Side-chain swaps in a minibinder against an Anaerotruncus VRR-NUC domain-containing protein

Target, the VRR-NUC domain-containing protein or one domain of it: MPIPTESEEQQQLFLWAQWMEGQHPELALLHHIPNEGKRSKATGGRLVAEGLRKGVPDICLPVPNAIYHGLYIELKRINGRASEDQKRWISALNNQGYRAAICFGWDEAAKVIMSYLNIKGGPHHVEE

Starting minibinder, 63 residues: VLSKEEEILLRMAERIRMRKKALERFKRYSRDPELIRFLEEQLRRAIKRYRRKLRRYRRRRRR

Predicted starting complex, target first:
Amino acid sequence: MPIPTESEEQQQLFLWAQWMEGQHPELALLHHIPNEGKRSKATGGRLVAEGLRKGVPDICLPVPNAIYHGLYIELKRINGRASEDQKRWISALNNQGYRAAICFGWDEAAKVIMSYLNIKGGPHHVEE
Amino acid sequence: VLSKEEEILLRMAERIRMRKKALERFKRYSRDPELIRFLEEQLRRAIKRYRRKLRRYRRRRRR
């Protein structure tokens, strides 16, 4: 069985998140930050001028809990590796009171998201 | 023209159909059998709730 690509892992995660919206409606806010990809030089230059930043985590859940302001996930395929820029972003986000993690595979990311959502409270907690 | 109860039943059925398809995809690529069992249990419970609600609706309609 071939190892799923990073895109396939991300598609599975968002399919899972859609399923879990029934119990956790705040998962409607889980979204992809498209910071990477092949682009023409002209398109890449325009996006950088518009504020595109290398290494920003792929996935954000902007839902606070009792401990953190929100969740960021860098999603990798099983045999993937985070870049130095990605590691710096993860560290910087954690230092700012966000939960930020590198996850290998959609199922690890799903468990991180569920653990995050099980920390109840905070000023904007939304009941299911 | 559907009643609100009929709309609820149709939405429940659609959700179950979508979850069956999603589960087949998750099983293909997951390495976490506990996560898969959790999703399977959720689906089983949703089907049970739907069947119970459908039976009650049918009894009420036939009085």

The site spanned a helical stretch of the target bearing Q12, L15, W16, W19, M20 and Q23, and a second bearing W106, D107 and K111. The binder met it with two helices and their connecting loop. All structures and binding changes were computed, and none was measured. Each variant was compared with the parent sequence, the best design up to that point, and only improvements were carried forward. Swaps always refer to the binder.

When R25->H and R28->M were modeled together, the complex was essentially unaffected. In the binder's first helix, R25 had rested on target Q12, whereas histidine only grazed Q12 and L15. Methionine lost the marginal contact of R28 with target M1. Neither arginine appeared essential.

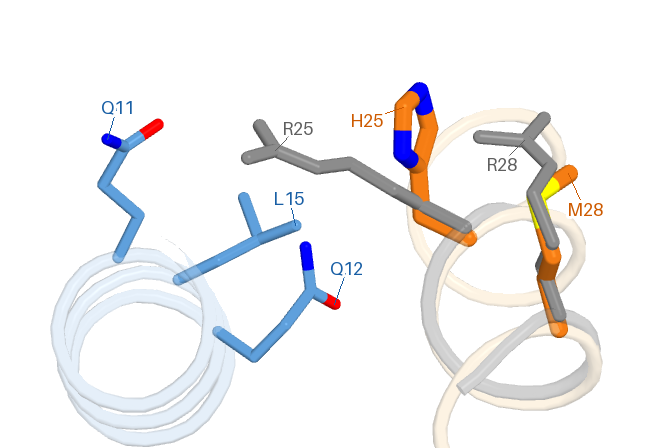
Swaps R25->H and R28->M near target Q11, Q12 and L15, with old side chains in gray, new ones in orange and target residues in blue. Dashes in these pictures mark polar contacts in a single prediction; the text goes by what most predictions agree on, which may be fewer bonds.

Incorporating D32->S was predicted to leave affinity about the same. This loop aspartate had formed a salt bridge with target K111, and serine replaced it with a hydrogen bond, suggesting that a small polar group sufficed.

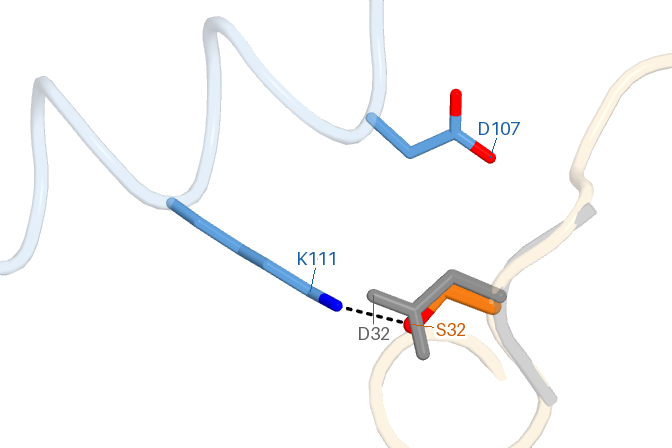
Swap D32->S with target D107 and K111.

Variant R19->E gave a predicted affinity loss. Binder R19, in the first helix, had lain against target W19 and hydrogen-bonded to its backbone. Glutamate can neither donate that bond nor offer a positive charge to the ring, but the variant could not be placed reliably on the target, so the cause remained uncertain.

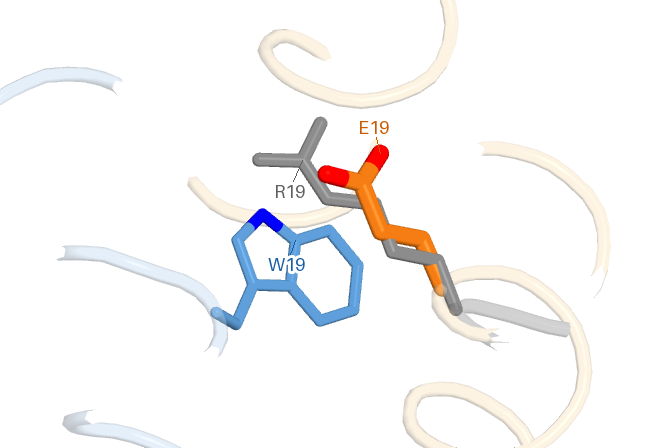
Swap R19->E with target W19.

For predicted binding, R19->K with R25->Q was beneficial, and both swaps entered the parent sequence. Lysine kept a positive charge and the packing on target W19, but lost the backbone hydrogen bond. Glutamine shifted the contact at position 25 from target Q12 to L15. These contacts did not clearly explain the gain, and neither swap was isolated.

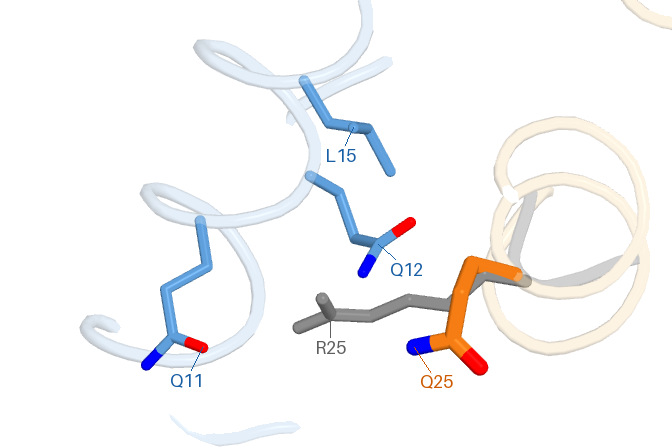
Swap R25->Q with target Q11, Q12 and L15.

When A22->G and L35->F were modeled, the complex was strongly destabilized. In the first helix, A22 had fitted against target L15 and W19, which glycine hardly reached. In the second, phenylalanine extended the contacts of L35 from target W106 and D107 to W16, A110 and K111, while binder F38 came off target M20. A lost methyl group, a more flexible helix or crowding by the new ring could each have contributed.

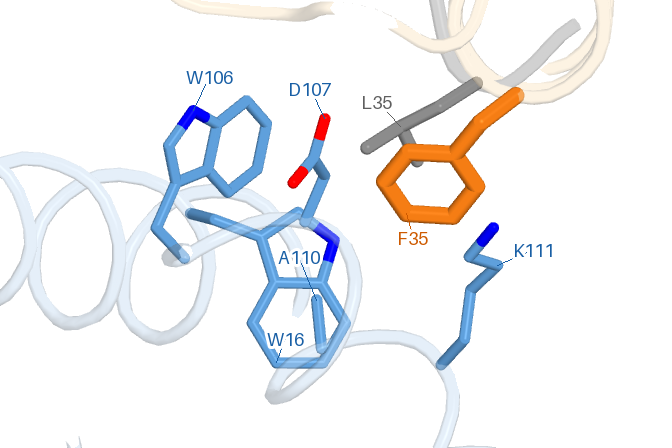
Swap L35->F with target W16, W106, D107, A110 and K111.

Incorporating F38->W was predicted to raise affinity, and the swap was retained. From the second helix, phenylalanine had reached only target M20. Tryptophan also covered M114, I119, G121 and G122 and hydrogen-bonded to the G122 backbone. Its larger ring and NH donor probably suited this mix of nonpolar side chains and exposed loop backbone, although binder Q42 lost a hydrogen bond to target W19.

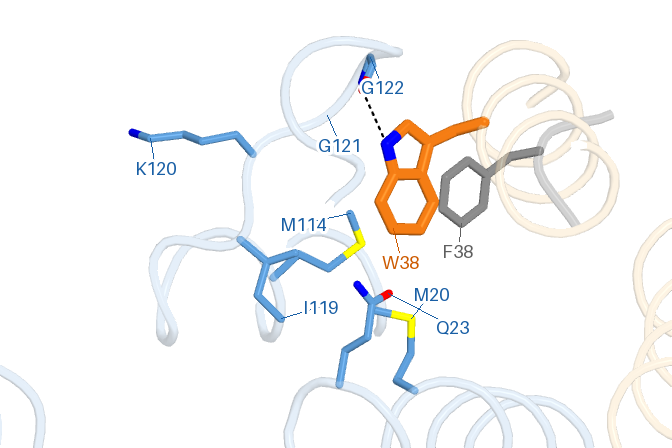
Swap F38->W with target M20, Q23, M114, I119, K120, G121 and G122.

Variant M18->F gave a predicted affinity gain and became the parent sequence. The methionine, in the first helix, had made no lasting contact. Phenylalanine settled against target L15, Q18 and W19, where its rigid ring plausibly buried more of the nonpolar helix face.

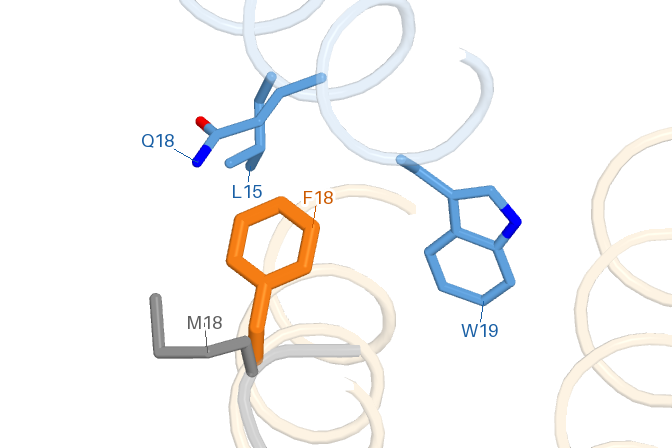
Swap M18->F with target L15, Q18 and W19.

For predicted binding, the combination of Y29->F, R31->Y and W38->A was harmful. Phenylalanine preserved most contacts of Y29. In the loop, tyrosine kept the packing on target I78 and the backbone bond to D107 but gave up the salt bridges of R31 with E9 and D107. Alanine vacated the patch around target M20 and M114. Either loss could have outweighed the hydrogen bonds that binder Q42 gained.

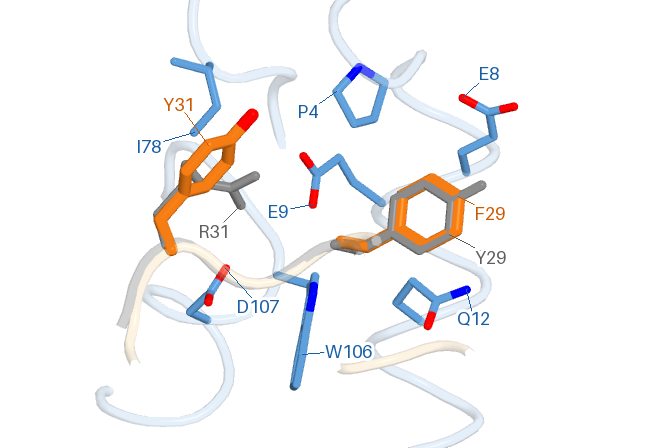
Swaps Y29->F and R31->Y with target P4, E8, E9, Q12, I78, W106 and D107.

When R45->D was modeled, the stability of the complex hardly changed. Neither residue engaged the target from this second-helix position. Binder Q42 regained its hydrogen bond to target W19, without evident benefit.

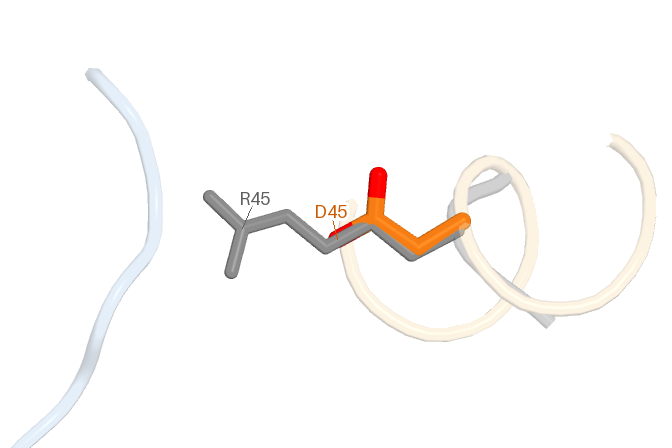
Swap R45->D, with no target residue close enough to draw.

Incorporating R15->K was not predicted to alter affinity appreciably. Binder R15, in the first helix, had only brushed target W19 and G22, so its replacement by a lysine that made no stable contact probably removed little.

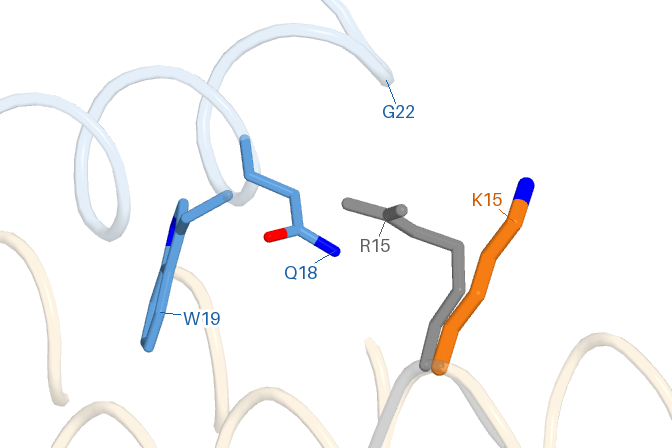
Swap R15->K with target Q18, W19 and G22.

The variant combining R15->N, R28->Q and W38->F showed roughly equal predicted affinity to the parent sequence. Asparagine stayed clear of the target, and glutamine touched target M1 as R28 had. Phenylalanine retreated to target M20 alone, while binder Q42 bonded to target W19. Given the earlier gain from tryptophan, the contacts did not fully explain this tie, though the accompanying changes may have compensated.

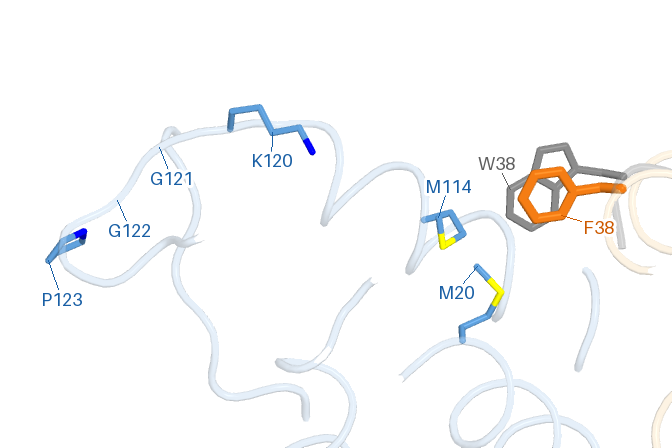
Swap W38->F with target M20, M114, K120, G121, G122 and P123.

For predicted binding, F26->W with S30->I and D32->W was very harmful. In the first helix, W26 kept the packing of F26 on target L15, W16, W19 and W106 and added a hydrogen bond to Q12. In the loop, however, I30 lost the serine's hydrogen bond to target D107, and W32 exchanged the K111 salt bridge for packing. Binder Y29 and L35 also lost contacts. Bulky nonpolar groups probably suited this charged patch poorly, though crowding at position 26 could not be excluded.

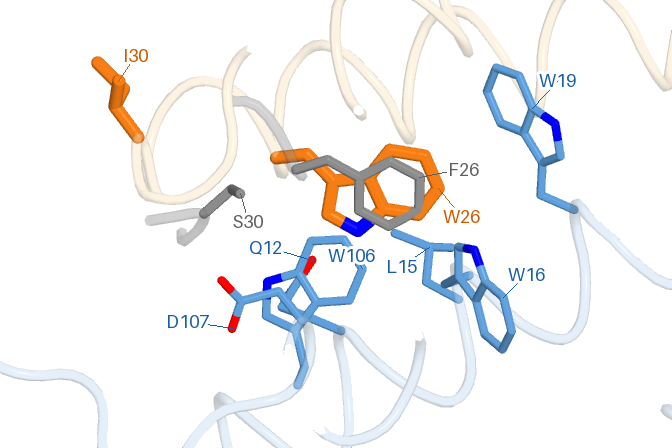
Swaps F26->W and S30->I with target Q12, L15, W16, W19, W106 and D107.

When A22->V, F26->I and L35->T were modeled, the complex was markedly destabilized. Valine still met target L15 and W19, but isoleucine lost both, retaining W16 and W106, and threonine scarcely reached W106. Binder F18 and W38 also lost contacts. The nonpolar center of the interface seemed to have loosened, with no single swap demonstrably responsible.

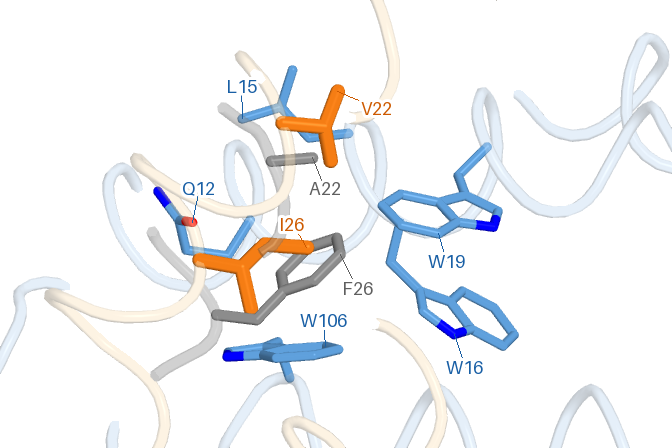
Swaps F26->I and A22->V with target Q12, L15, W16, W19 and W106.

Incorporating A22->Y was predicted to reduce affinity sharply. Alanine had touched both target L15 and W19, whereas tyrosine kept only L15, and binder Q25 shifted from L15 to Q12. This isolated swap suggested that the space between the binder and target helices was too tight for a large ring.

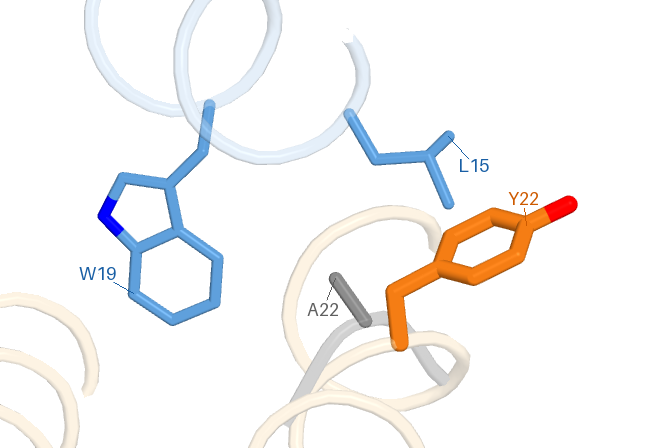
Swap A22->Y with target L15 and W19.

The variant with F18->H, Q25->H and W38->Q gave a large predicted affinity loss. H18 and Q38 made no sustained contact, abandoning the target patches around L15 and W19 and around M20 and M114, respectively. H25 only skimmed target Q12 and L15. Because histidine had been tolerated at position 25 earlier, the loss of the two nonpolar rings was the likelier cause.

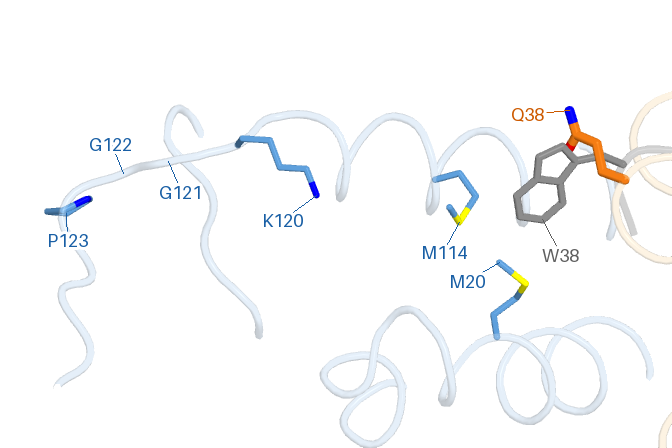
Swap W38->Q with target M20, M114, K120, G121, G122 and P123.

For predicted binding, Y29->S with Q42->D and R45->D was beneficial, and all three were carried forward. At the end of the first helix, serine gave up the tyrosine's packing on target M1, P4 and E8 but hydrogen-bonded to Q12 and W106. In the second helix, D42 accepted hydrogen bonds from target W19 and Q23, which Q42 had by then only grazed. Binder Q25 also bonded to target Q12, and W38 to the K120 backbone. D45 made no contact and had been neutral alone, so the gain probably arose from position 29, position 42 or both.

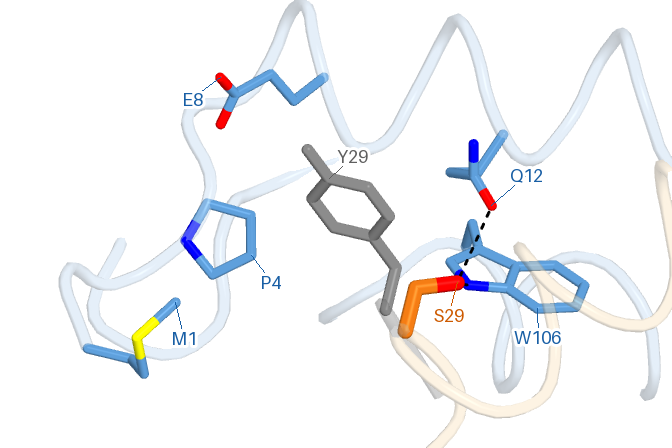
Swap Y29->S with target M1, P4, E8, Q12 and W106.

When R51->N was modeled, the complex was about as stable as before. This second-helix position lay outside the interface with either side chain.

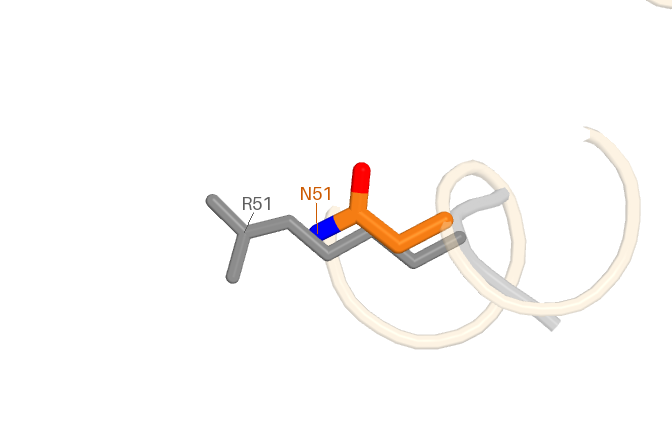
Swap R51->N, with no target residue within drawing range.

Incorporating R59->V was expected to make little difference to affinity. Near the far end of the second helix, neither arginine nor valine engaged the target.

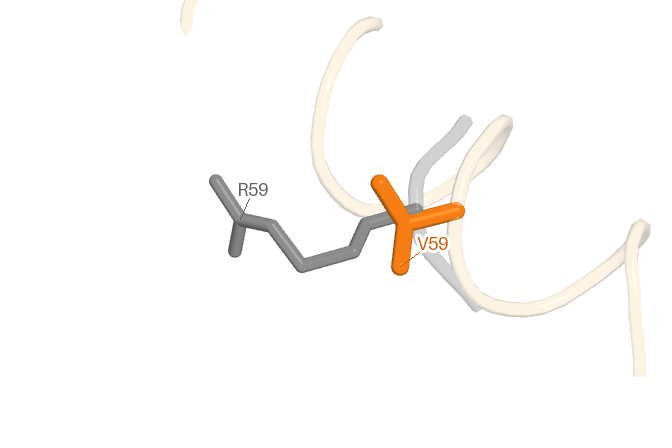
Swap R59->V, with no target residue near enough to show.

The variant with L10->I and R44->K matched the parent sequence closely in predicted affinity. These conservative swaps, one in each helix, lay away from the target. Binder W38 lost its hydrogen bond to the target K120 backbone at no apparent cost.

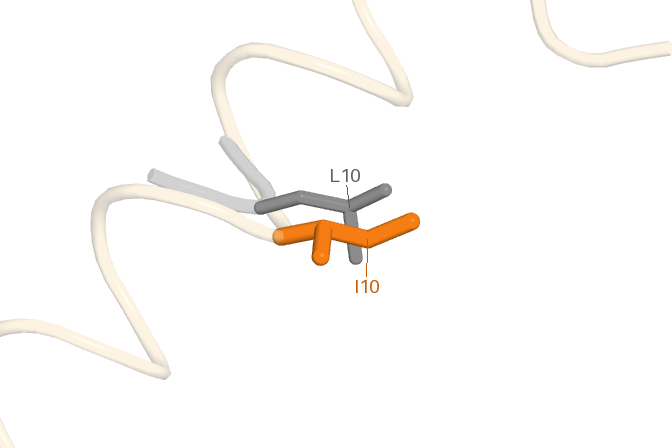
Swap L10->I, with no target residue close enough to draw.

The best design carried M18->F, R19->K, R25->Q, Y29->S, F38->W, Q42->D and R45->D. Its predicted binding was far better than that of the starting design, and its interface was modeled with confidence.

Final sequence: VLSKEEEILLRMAERIRFKKKALEQFKRSSRDPELIRWLEEDLRDAIKRYRRKLRRYRRRRRR

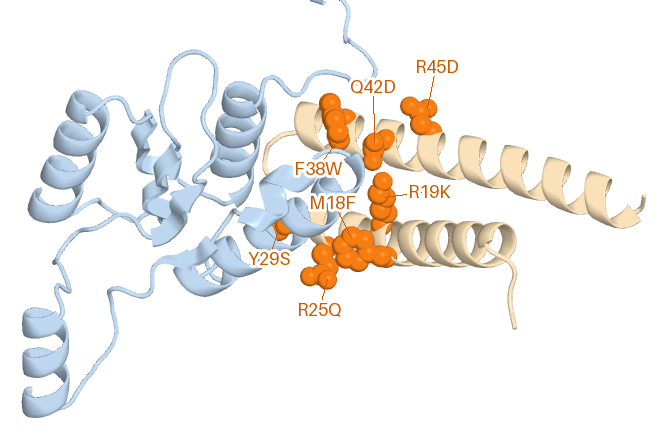
The whole final complex, with the target in pale blue, the binder in pale orange and side chains that differ from the start as orange spheres.

Overall, the predictions favored a closely fitted nonpolar center over target L15, W16, W19 and W106. The binder supplied it with F18, a small A22, F26 and L35, supported by L23, L39 and L43, which were never varied. Tryptophan at binder position 38 extended this surface to target M20, M114 and the loop beyond. The aromatic swaps at 18 and 38 were the only ones to improve predicted binding on their own, although phenylalanine at 38 was tolerated in one combination.

Around that center, the predictions favored polar partners. These were binder Q25 and S29 at target Q12, D42 at target W19 and Q23, and a loop of S30, R31 and D32 facing target E9, D107 and K111, with serine also acceptable at 32. Binder position 19 did well with arginine or lysine against the target tryptophan. The predictions argued most directly against glutamate at 19 and a large ring at 22. Combined swaps also cautioned against resizing 22, 26 or 35, placing bulky groups in the loop, and removing the rings at 18 and 38. The swaps tried at binder positions 10, 15, 28, 44, 45, 51 and 59 made little apparent difference.